Researcher: The target is a bacterial single-stranded DNA-binding protein: MARSINKAIIIGNLTRDPEMRYTPDGQPVTSFGVATNRNWTSKDGEKKEEAEFHNLVAWGKLAEICSQLLRKGRRVYIEGRLQTKSWEGKDGVQRQRTEIVIEDMVALDPKDSGGEGPAVNQAPKEEEVPVIEVGEEKEADKVKAKASKEKHEEISEDEIPF

The starting binder is this nanobody, numbered sequentially: QVQLVESGGGMVQPGGSLRLSCAASGFTISSAIMSWVRRAPGKGPEWVSTIIGNNGKTSYADSVKGRFTISRDNAKNTLYLQMNSLKPEDTALYYCTALVFYVRGYSYSYKDYWGQGTQVTVSS

Predicted complex (target, then binder):
């Protein structure tokens, strides 16, 4: 019973705004690029710098979160798995694209240059936010179970919807 | 307190039209991801349409594309769903939902809010 590990972990900056679309089955998917930099000093003492560019894809609730919270230039921590897609081009040439399918995301900088937005709500109290249920408790649990798989941090300070 | 109140449901014959409304309070819809989700009898929830608050981009399930139009009036803080060419399979309880983000510094959280739903019945 052999187990494999397929994990990618990066910290970098978005190279473009996230683009969200929906599949025919109604699943949200968001794609964007992330650049990671490396620096080193060469044998002769010169400082070198390289960038590696990654294609990122998020699904479901995480897709919605990424599309709302991330913008070109934002710094992000990503955990995910590698997935390589293959297809045949119009010219008959086999093509490949490796993507990181995001499993967890943490934005590492303040959003959008610090608070230029519409007026924001502050939660009146800092406590665990109760779930406001509508109708079917079982249905709400399904929605919340999908949301809870996303990185959800308890709020230690006032919340701002934007 | 966040509230979502749907209205505009009812009974209509196949080929008919209805316009659903969802009045939102306690947050600004232009800063949320607003969706319509429906639940047909004996089935789980089915996503219908979404409008992203900050850029107004809309998306539709294939089953409703071309027949339904999601829209909003930011001044009234109200979400709409115009439903045309209704079919019996559109019969469902229609929910307005909001994904609202709360951000402070480097921290964020989010919460899904649901309305109570409005019934749409399409029968011949």
């Amino acid at each position: 019973m052999a187990r494999s590990i397929n994990k990618a972990i990066i910290i970098g900056n978005l190279t473009r705004d996230p683009e969200m679309r929906y599949t025919p089955d109604g699943q949200p998917v968001t794609s964007f690029g992330v650049a990671t930099n490396r620096n080193w000093t060469s044998k002769d003492g010169e400082k070198k710098e390289e960038a590696e560019f990654h294609n990122l894809v998020a699904w479901g609730k995480l897709a919605e979160i990424c599309s709302q919270l991330l913008r070109k230039g934002r710094r992000v921590y990503i955990e995910g798995r590698l997935q390589t897609k293959s297809w045949e081009g119009k010219d008959g040439v086999q093509r490949q694209r490796t993507e990181i399918v995001i499993e967890d995301m943490v934005a590492l900088d303040p959003k959008d240059s610090g608070g230029e937005g519409p007026a924001v709500n502050q939660a009146p109290k800092e406590e665990e936010v109760p779930v406001i249920e509508v109708g079917e408790e079982k249905e709400a649990d399904k929605v919340k179970a999908k949301a809870s798989k996303e990185k959800h941090e308890e709020i230690s300070e006032d919340e701002i919807p934007f | 307190q966040v509230q979502l109140v749907e209205s505009g449901g009812g009974m209509v014959q196949p080929g008919g039209s209805l316009r659903l409304s969802c009045a939102a309070s306690g947050f600004t819809i232009s800063s949320a991801i607003m969706s319509w989700v429906r639940r047909a009898p004996g089935k789980g929830p089915e996503w219908v349409s979404t409008i992203i608050g900050n850029n107004g981009k809309t998306s539709y399930a294939d089953s409703v594309k071309g027949r339904f139009t999601i829209s909003r009036d930011n001044a009234k803080n109200t979400l709409y769903l115009q439903m045309n060419s209704l079919k019996p399979e559109d019969t469902a309880l229609y929910y307005c939902t909001a994904l609202v983000f709360y951000v402070r510094g480097y921290s964020y959280s989010y919460k899904d809010y649901w309305g109570q739903g409005t019934q749409v019945t399409v029968s011949s």

Modeller: All structures and binding outcomes here are computed, not measured.

Researcher: The first mutant carries S31A, L99N and G105L. Binder Ser31's backbone hydrogen-bonds to target Gln68, Leu99 rests against target Lys61 and Glu64, and Gly105 grazes target Pro110 and Lys111. How does it stack up against the start?

Modeller: Far behind in predicted binding, so the start remains the baseline. No reliable pose emerges to explain why.

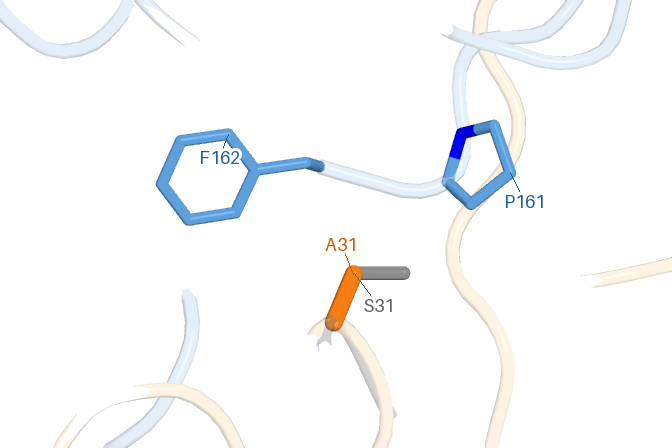
S31A overlaid on the baseline pose, with the old side chain gray, the new orange, and target Pro161 and Phe162 blue. Only one of the repeated predictions is pictured each time, with dashes for its possible hydrogen bonds; the description keeps to bonds found in a majority of the models.

Researcher: In CDR3, Phe101 contacts target Ile65, Gln68 and Leu69, Val103 meets target Lys111, and Arg104 has no steady partner. What do F101I, V103T and R104S do to affinity?

Modeller: They raise predicted affinity greatly, making this the baseline. Ile101 covers the same helical patch, while Thr103 only brushes the target. Backbone bonds to target Gln68 now come from binder residues 30, 53 and 54 instead of 31. The smaller isoleucine may let the loops settle better, but no swap is isolated.

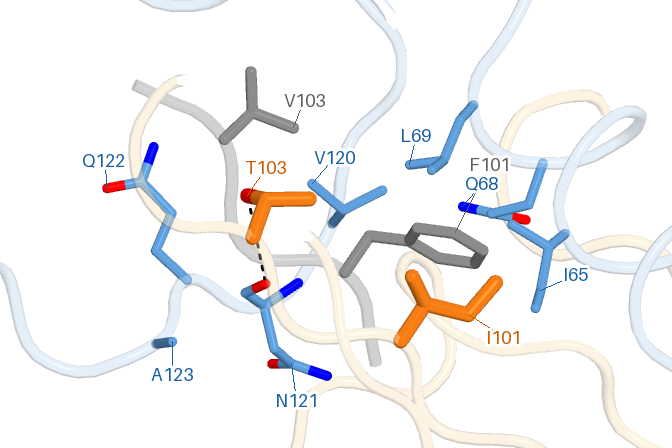
F101I and V103T with target Ile65, Gln68 and Leu69.

Researcher: Binder Ile33 touches target Glu64, Asn54 hydrogen-bonds to target Ser67 and Gln68, and Gly105 is free. Are I33H, N54I and G105H together better, worse or a tie?

Modeller: Far worse, as modelled. His33 bonds to target Glu64 and Ser67, and Ile54 meets target Arg71, but binder Ser30 and Gly53 lose their Gln68 bonds, which may outweigh those gains.

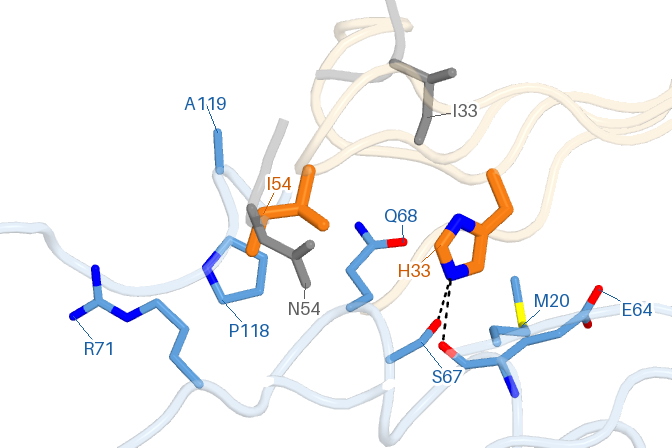
N54I and I33H with target Glu64, Ser67, Gln68 and Arg71.

Researcher: Take I29L, I52V and I101P. Ile29 has no stable contact, Ile52 leans on target Met20, and Ile101 sits on the target helix. Stronger binder, weaker or unchanged?

Modeller: Much weaker by prediction, with no dependable pose. Proline could distort CDR3, though the other swaps may contribute.

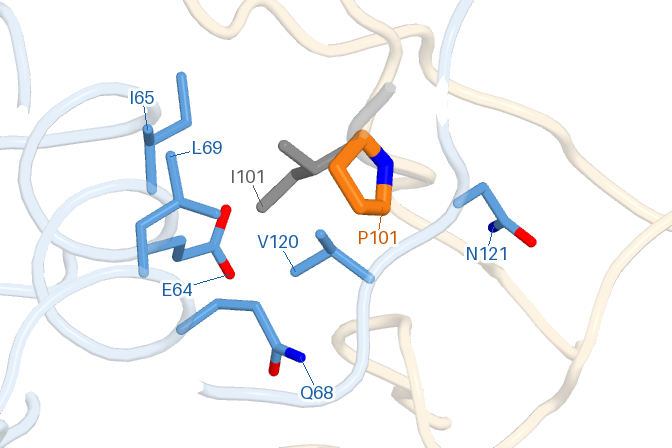
I101P overlaid on the baseline pose, with target Ile65, Gln68 and Leu69.

Researcher: Binder Ser30, Ile33 and Ile52 engage target Gln68, Glu64 and Met20 respectively. Explain what S30N, I33Y and I52K do to binding.

Modeller: They severely impair predicted binding. Tyr33 and Lys52 both bond to target Ser67, but binder residues 30, 53 and 54 lose their Gln68 bonds while only Ser31 gains one. The longer side chains may displace the loops.

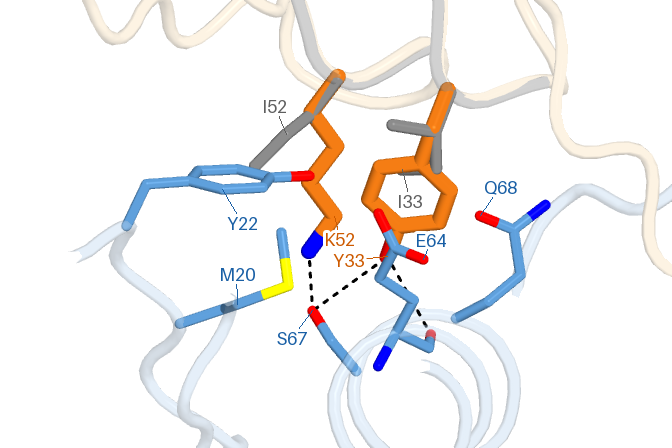
I33Y and I52K with target Met20, Glu64, Ser67 and Gln68.

Researcher: Binder Gly53 bonds through its backbone to target Gln68, and Val100 touches target Asn121. What affinity change is expected from G53Q and V100T?

Modeller: A large decrease. Gln53 bonds to the target backbone at Ser67 and Gln68, and Thr100 skims Gln68, but binder Ser30 and Asn54 lose their bonds to it. Position 53 may have little room for a side chain.

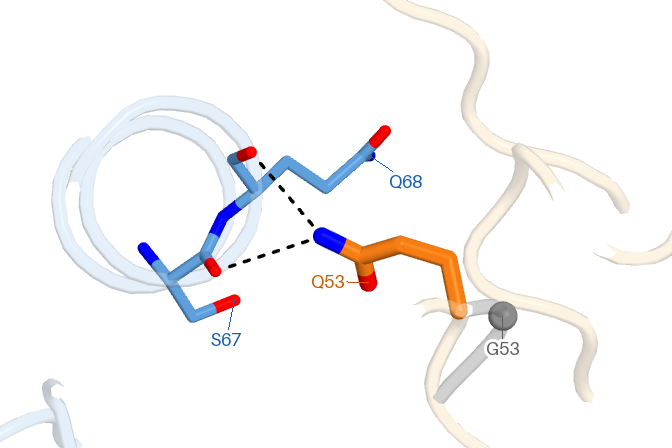
G53Q with target Ser67 and Gln68.

Researcher: G53S, Y102Q and T103Y replace that same glycine, a tyrosine lying along target residues 121 to 123, and a threonine grazing target Leu69. How does this mutant compare?

Modeller: It is predicted to fall far behind the baseline. Its pose is too uncertain to supply a reason.

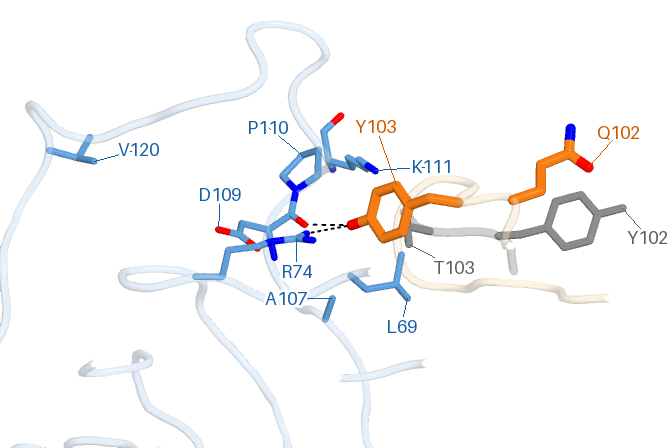
T103Y and Y102Q with target Leu69, Ala107 and Pro110.

Researcher: What do S30R, N54V and T103V do to affinity? Ser30 and Asn54 both bond to target Gln68, and Thr103 scarcely reaches target Leu69.

Modeller: They raise it in the predictions, and this becomes the baseline. Arg30 and Val54 keep the backbone bonds to Gln68, and Val103 settles against Leu69. That nonpolar pairing plausibly helps, though credit may be shared.

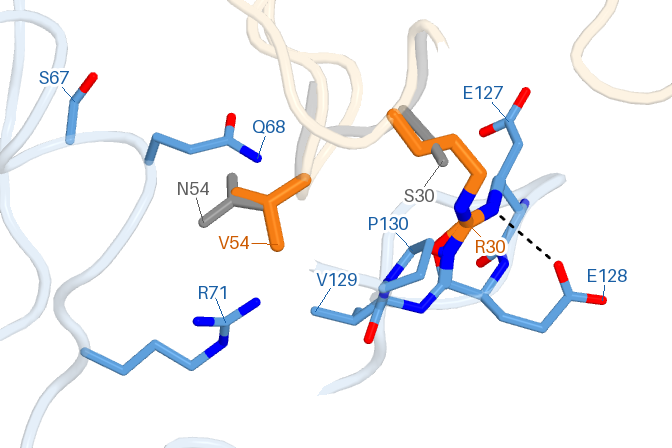
N54V and S30R with target Ser67, Gln68 and Arg71.

Researcher: Now R30N, V103F and Y113R. Arg30 holds target Gln68, Val103 meets target Leu69, and Tyr113 has no lasting contact. Better, worse or a tie?

Modeller: Far worse, as computed. Asn30 keeps the bond and Phe103 adds target Ala107, so the contacts don't explain the drop.

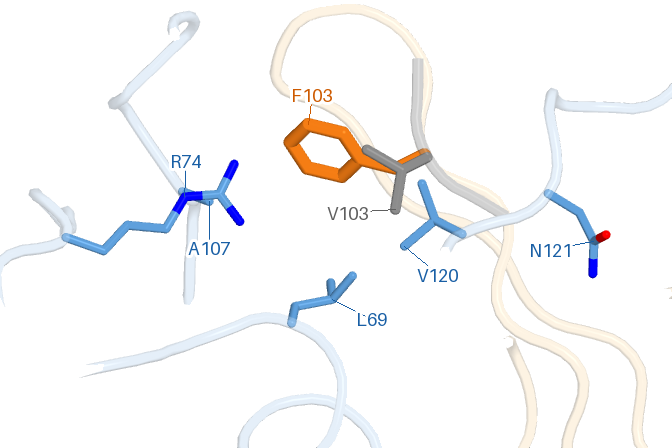
V103F with target Leu69 and Ala107.

Researcher: Binder Tyr108 covers target Ile65, Leu69 and Met105, while Tyr102 and Tyr113 lack steady partners. Do Y102E, Y108H and Y113Q make a stronger binder, a weaker one or neither?

Modeller: A weaker one, by prediction. His108 keeps Ile65 and Leu69 but loses Met105. A smaller, more polar ring may suit this greasy patch less well.

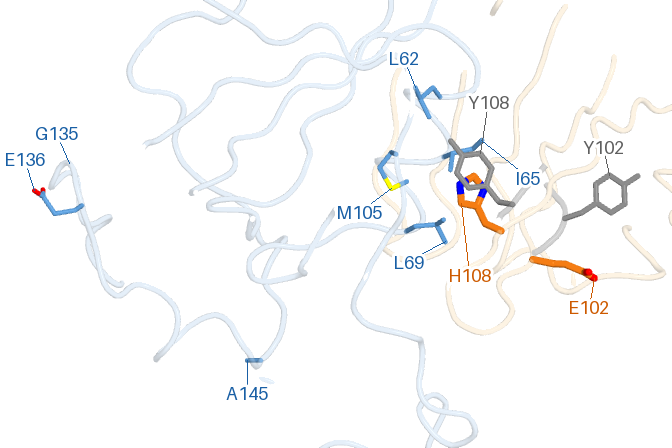
Y108H and Y102E with target Ile65, Leu69 and Met105.

Researcher: How do N55S, S59G and L99P affect binding? Asn55 is unengaged, Ser59 touches target Tyr22, and Leu99 lies against target Lys61 and Glu64.

Modeller: They greatly impair modelled binding. The binder adopts a different pose, where Gly59 leaves Tyr22 and Pro99 loses Lys61 while gaining a backbone bond to target Gln68. Glycine and proline both alter backbone flexibility, so either could be responsible.

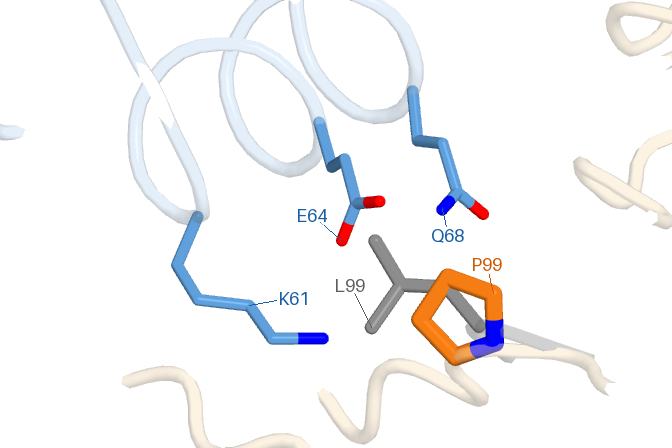
L99P with target Lys61, Glu64 and Gln68.

Researcher: Binder Thr28 and Asn55 make no steady contact, and Ala32 just brushes target Gln68. What is expected of T28L, A32N and N55A?

Modeller: A large decrease in predicted affinity. Asn32 bonds to target Asn121 and binder Ser31 to Gln68, but binder Arg30 and Val54 release Gln68, apparently a poor exchange.

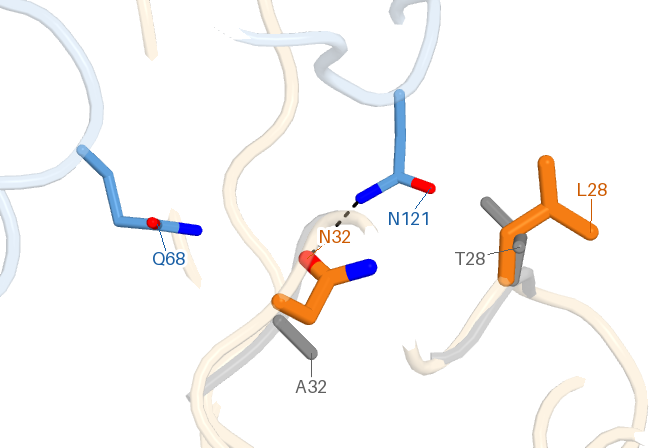
A32N and T28L with target Gln68 and Asn121.

Researcher: Within CDR2, Val54 bonds to and rests on target Gln68, while Asn55 and Gly56 are free. Where do V54I, N55T and G56N stand against the baseline?

Modeller: Far behind it, as modelled. Ile54 moves to target Ala119, and Thr55 grazes target Arg71. Binder Ser31 and Ile33 pick up Gln68 as Arg30 lets go, which suggests that how Gln68 is held matters.

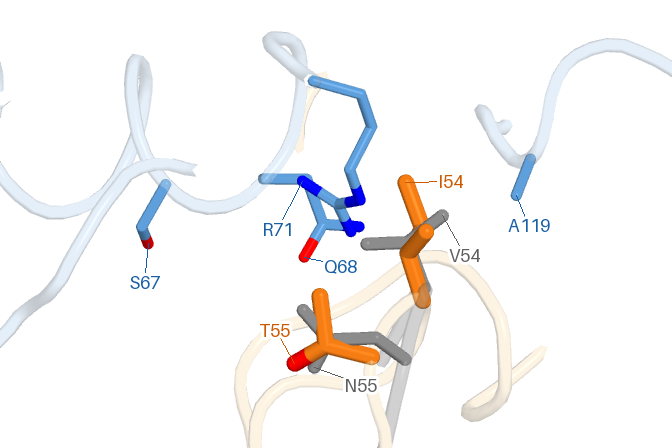
V54I and N55T with target Gln68, Arg71 and Ala119.

Researcher: What do I52L, N55P and Y102V do to affinity? Of the old residues, only Ile52 has a steady partner, target Met20.

Modeller: They sharply reduce computed affinity. Leu52 still reaches Met20, but binder Arg30 loses its bond to target Gln68, and Ile33 lies against that residue instead of Val54. A reshaped CDR2 may be the cause.

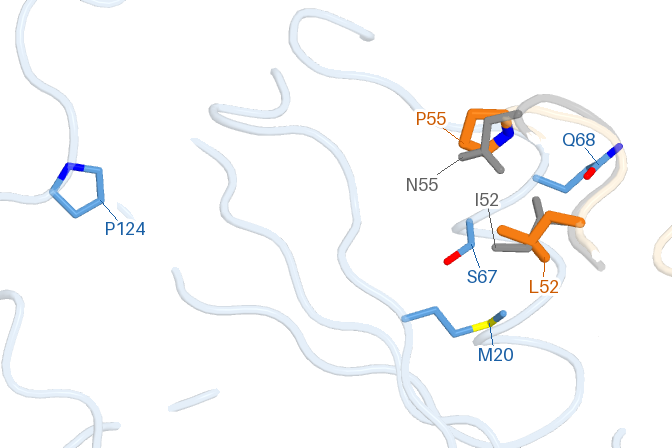
I52L and N55P with target Met20, Ser67 and Gln68.

Researcher: Binder Ser59 touches target Tyr22, and Ser104 touches nothing consistently. Is S59I with S104R better, worse or a tie?

Modeller: Better in predicted binding, so it becomes the baseline. Ile59 spans target Met20 and Tyr22, while Arg104 finds no stable partner. Fuller hydrophobic cover of that strand is the likely reason, though the swaps come together.

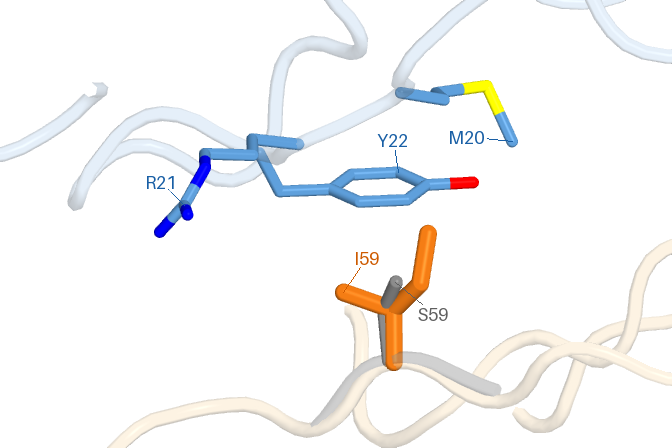
S59I with target Met20, Arg21 and Tyr22.

Researcher: Consider R30Y and Y110L. Arg30's backbone bonds to target Gln68, and Tyr110 lies across target Lys61 and Ile65. Stronger, weaker or unchanged?

Modeller: Much weaker, by prediction, and without a trustworthy pose. Leucine may be unable to replace the ring's broad surface.

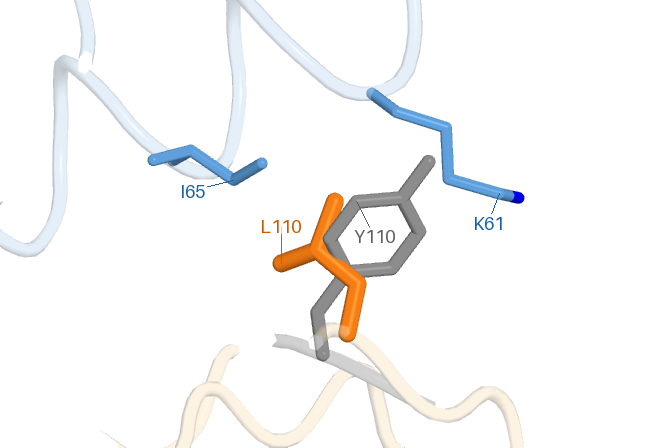
Y110L overlaid on the baseline pose, with target Lys61 and Ile65.

Researcher: Starting from those same contacts, what do R30H and Y110D do to binding?

Modeller: They badly impair predicted binding, and the pose is unresolved. Aspartate would seem ill suited to target Ile65, but both Tyr110 mutants also replace Arg30, so the cause stays open.

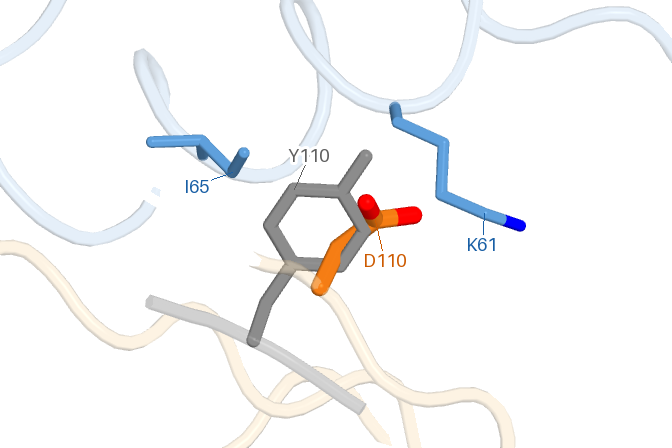
Y110D overlaid on the baseline pose, with target Lys61 and Ile65.

Researcher: Binder Ser31 skims target Gln68, Gly53 bonds to it, and Asp112 forms a salt bridge with target Lys61. What affinity change is expected from S31Y, G53A and D112W?

Modeller: A large predicted decrease, with no convincing pose. Tryptophan cannot form the salt bridge, and crowding at position 53 might also hurt.

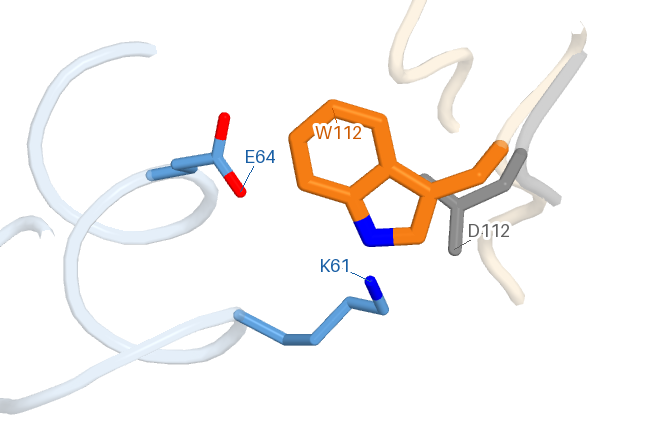
D112W overlaid on the baseline pose, with target Lys61 and Glu64.

Researcher: Which design comes out best overall?

Modeller: The baseline reached with S59I and S104R, predicted to bind far better than the start. Positions 103 and 104 are back to their starting residues, leaving S30R, N54V, S59I and F101I. Its interface is modelled with confidence, and its sequence is: QVQLVESGGGMVQPGGSLRLSCAASGFTIRSAIMSWVRRAPGKGPEWVSTIIGVNGKTIYADSVKGRFTISRDNAKNTLYLQMNSLKPEDTALYYCTALVIYVRGYSYSYKDYWGQGTQVTVSS

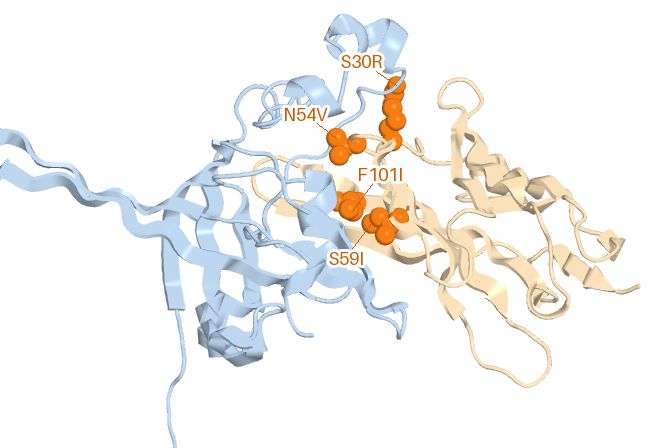
The final complex, with the target pale blue, the binder pale orange, and side chains differing from the start as orange spheres.

Researcher: What does this target want from a binder?

Modeller: The predictions favor hydrophobic cover of the target helix from Lys61 to Leu69. The binder supplies aliphatic Ile33, Leu99, Ile101 and Val103 and aromatic Tyr108 and Tyr110, with acidic Asp112 opposite Lys61. They also favor backbone bonds to target Gln68 from binder positions 30, 53 and 54, with glycine at 53. Binder Trp47, Thr50, Ile52 and Ile59 give the target's Met20 and Tyr22 strand a largely nonpolar partner, and binder Tyr106 covers target Leu108 and Pro110.

They disfavor mutants with rings at binder position 33 or 103, proline at 99 or 101, or replacements for Gly53, Tyr108, Tyr110 or Asp112, though each warning rests on combined swaps. Extra hydrogen bonds elsewhere do not appear to repay disturbing the backbone grip on Gln68.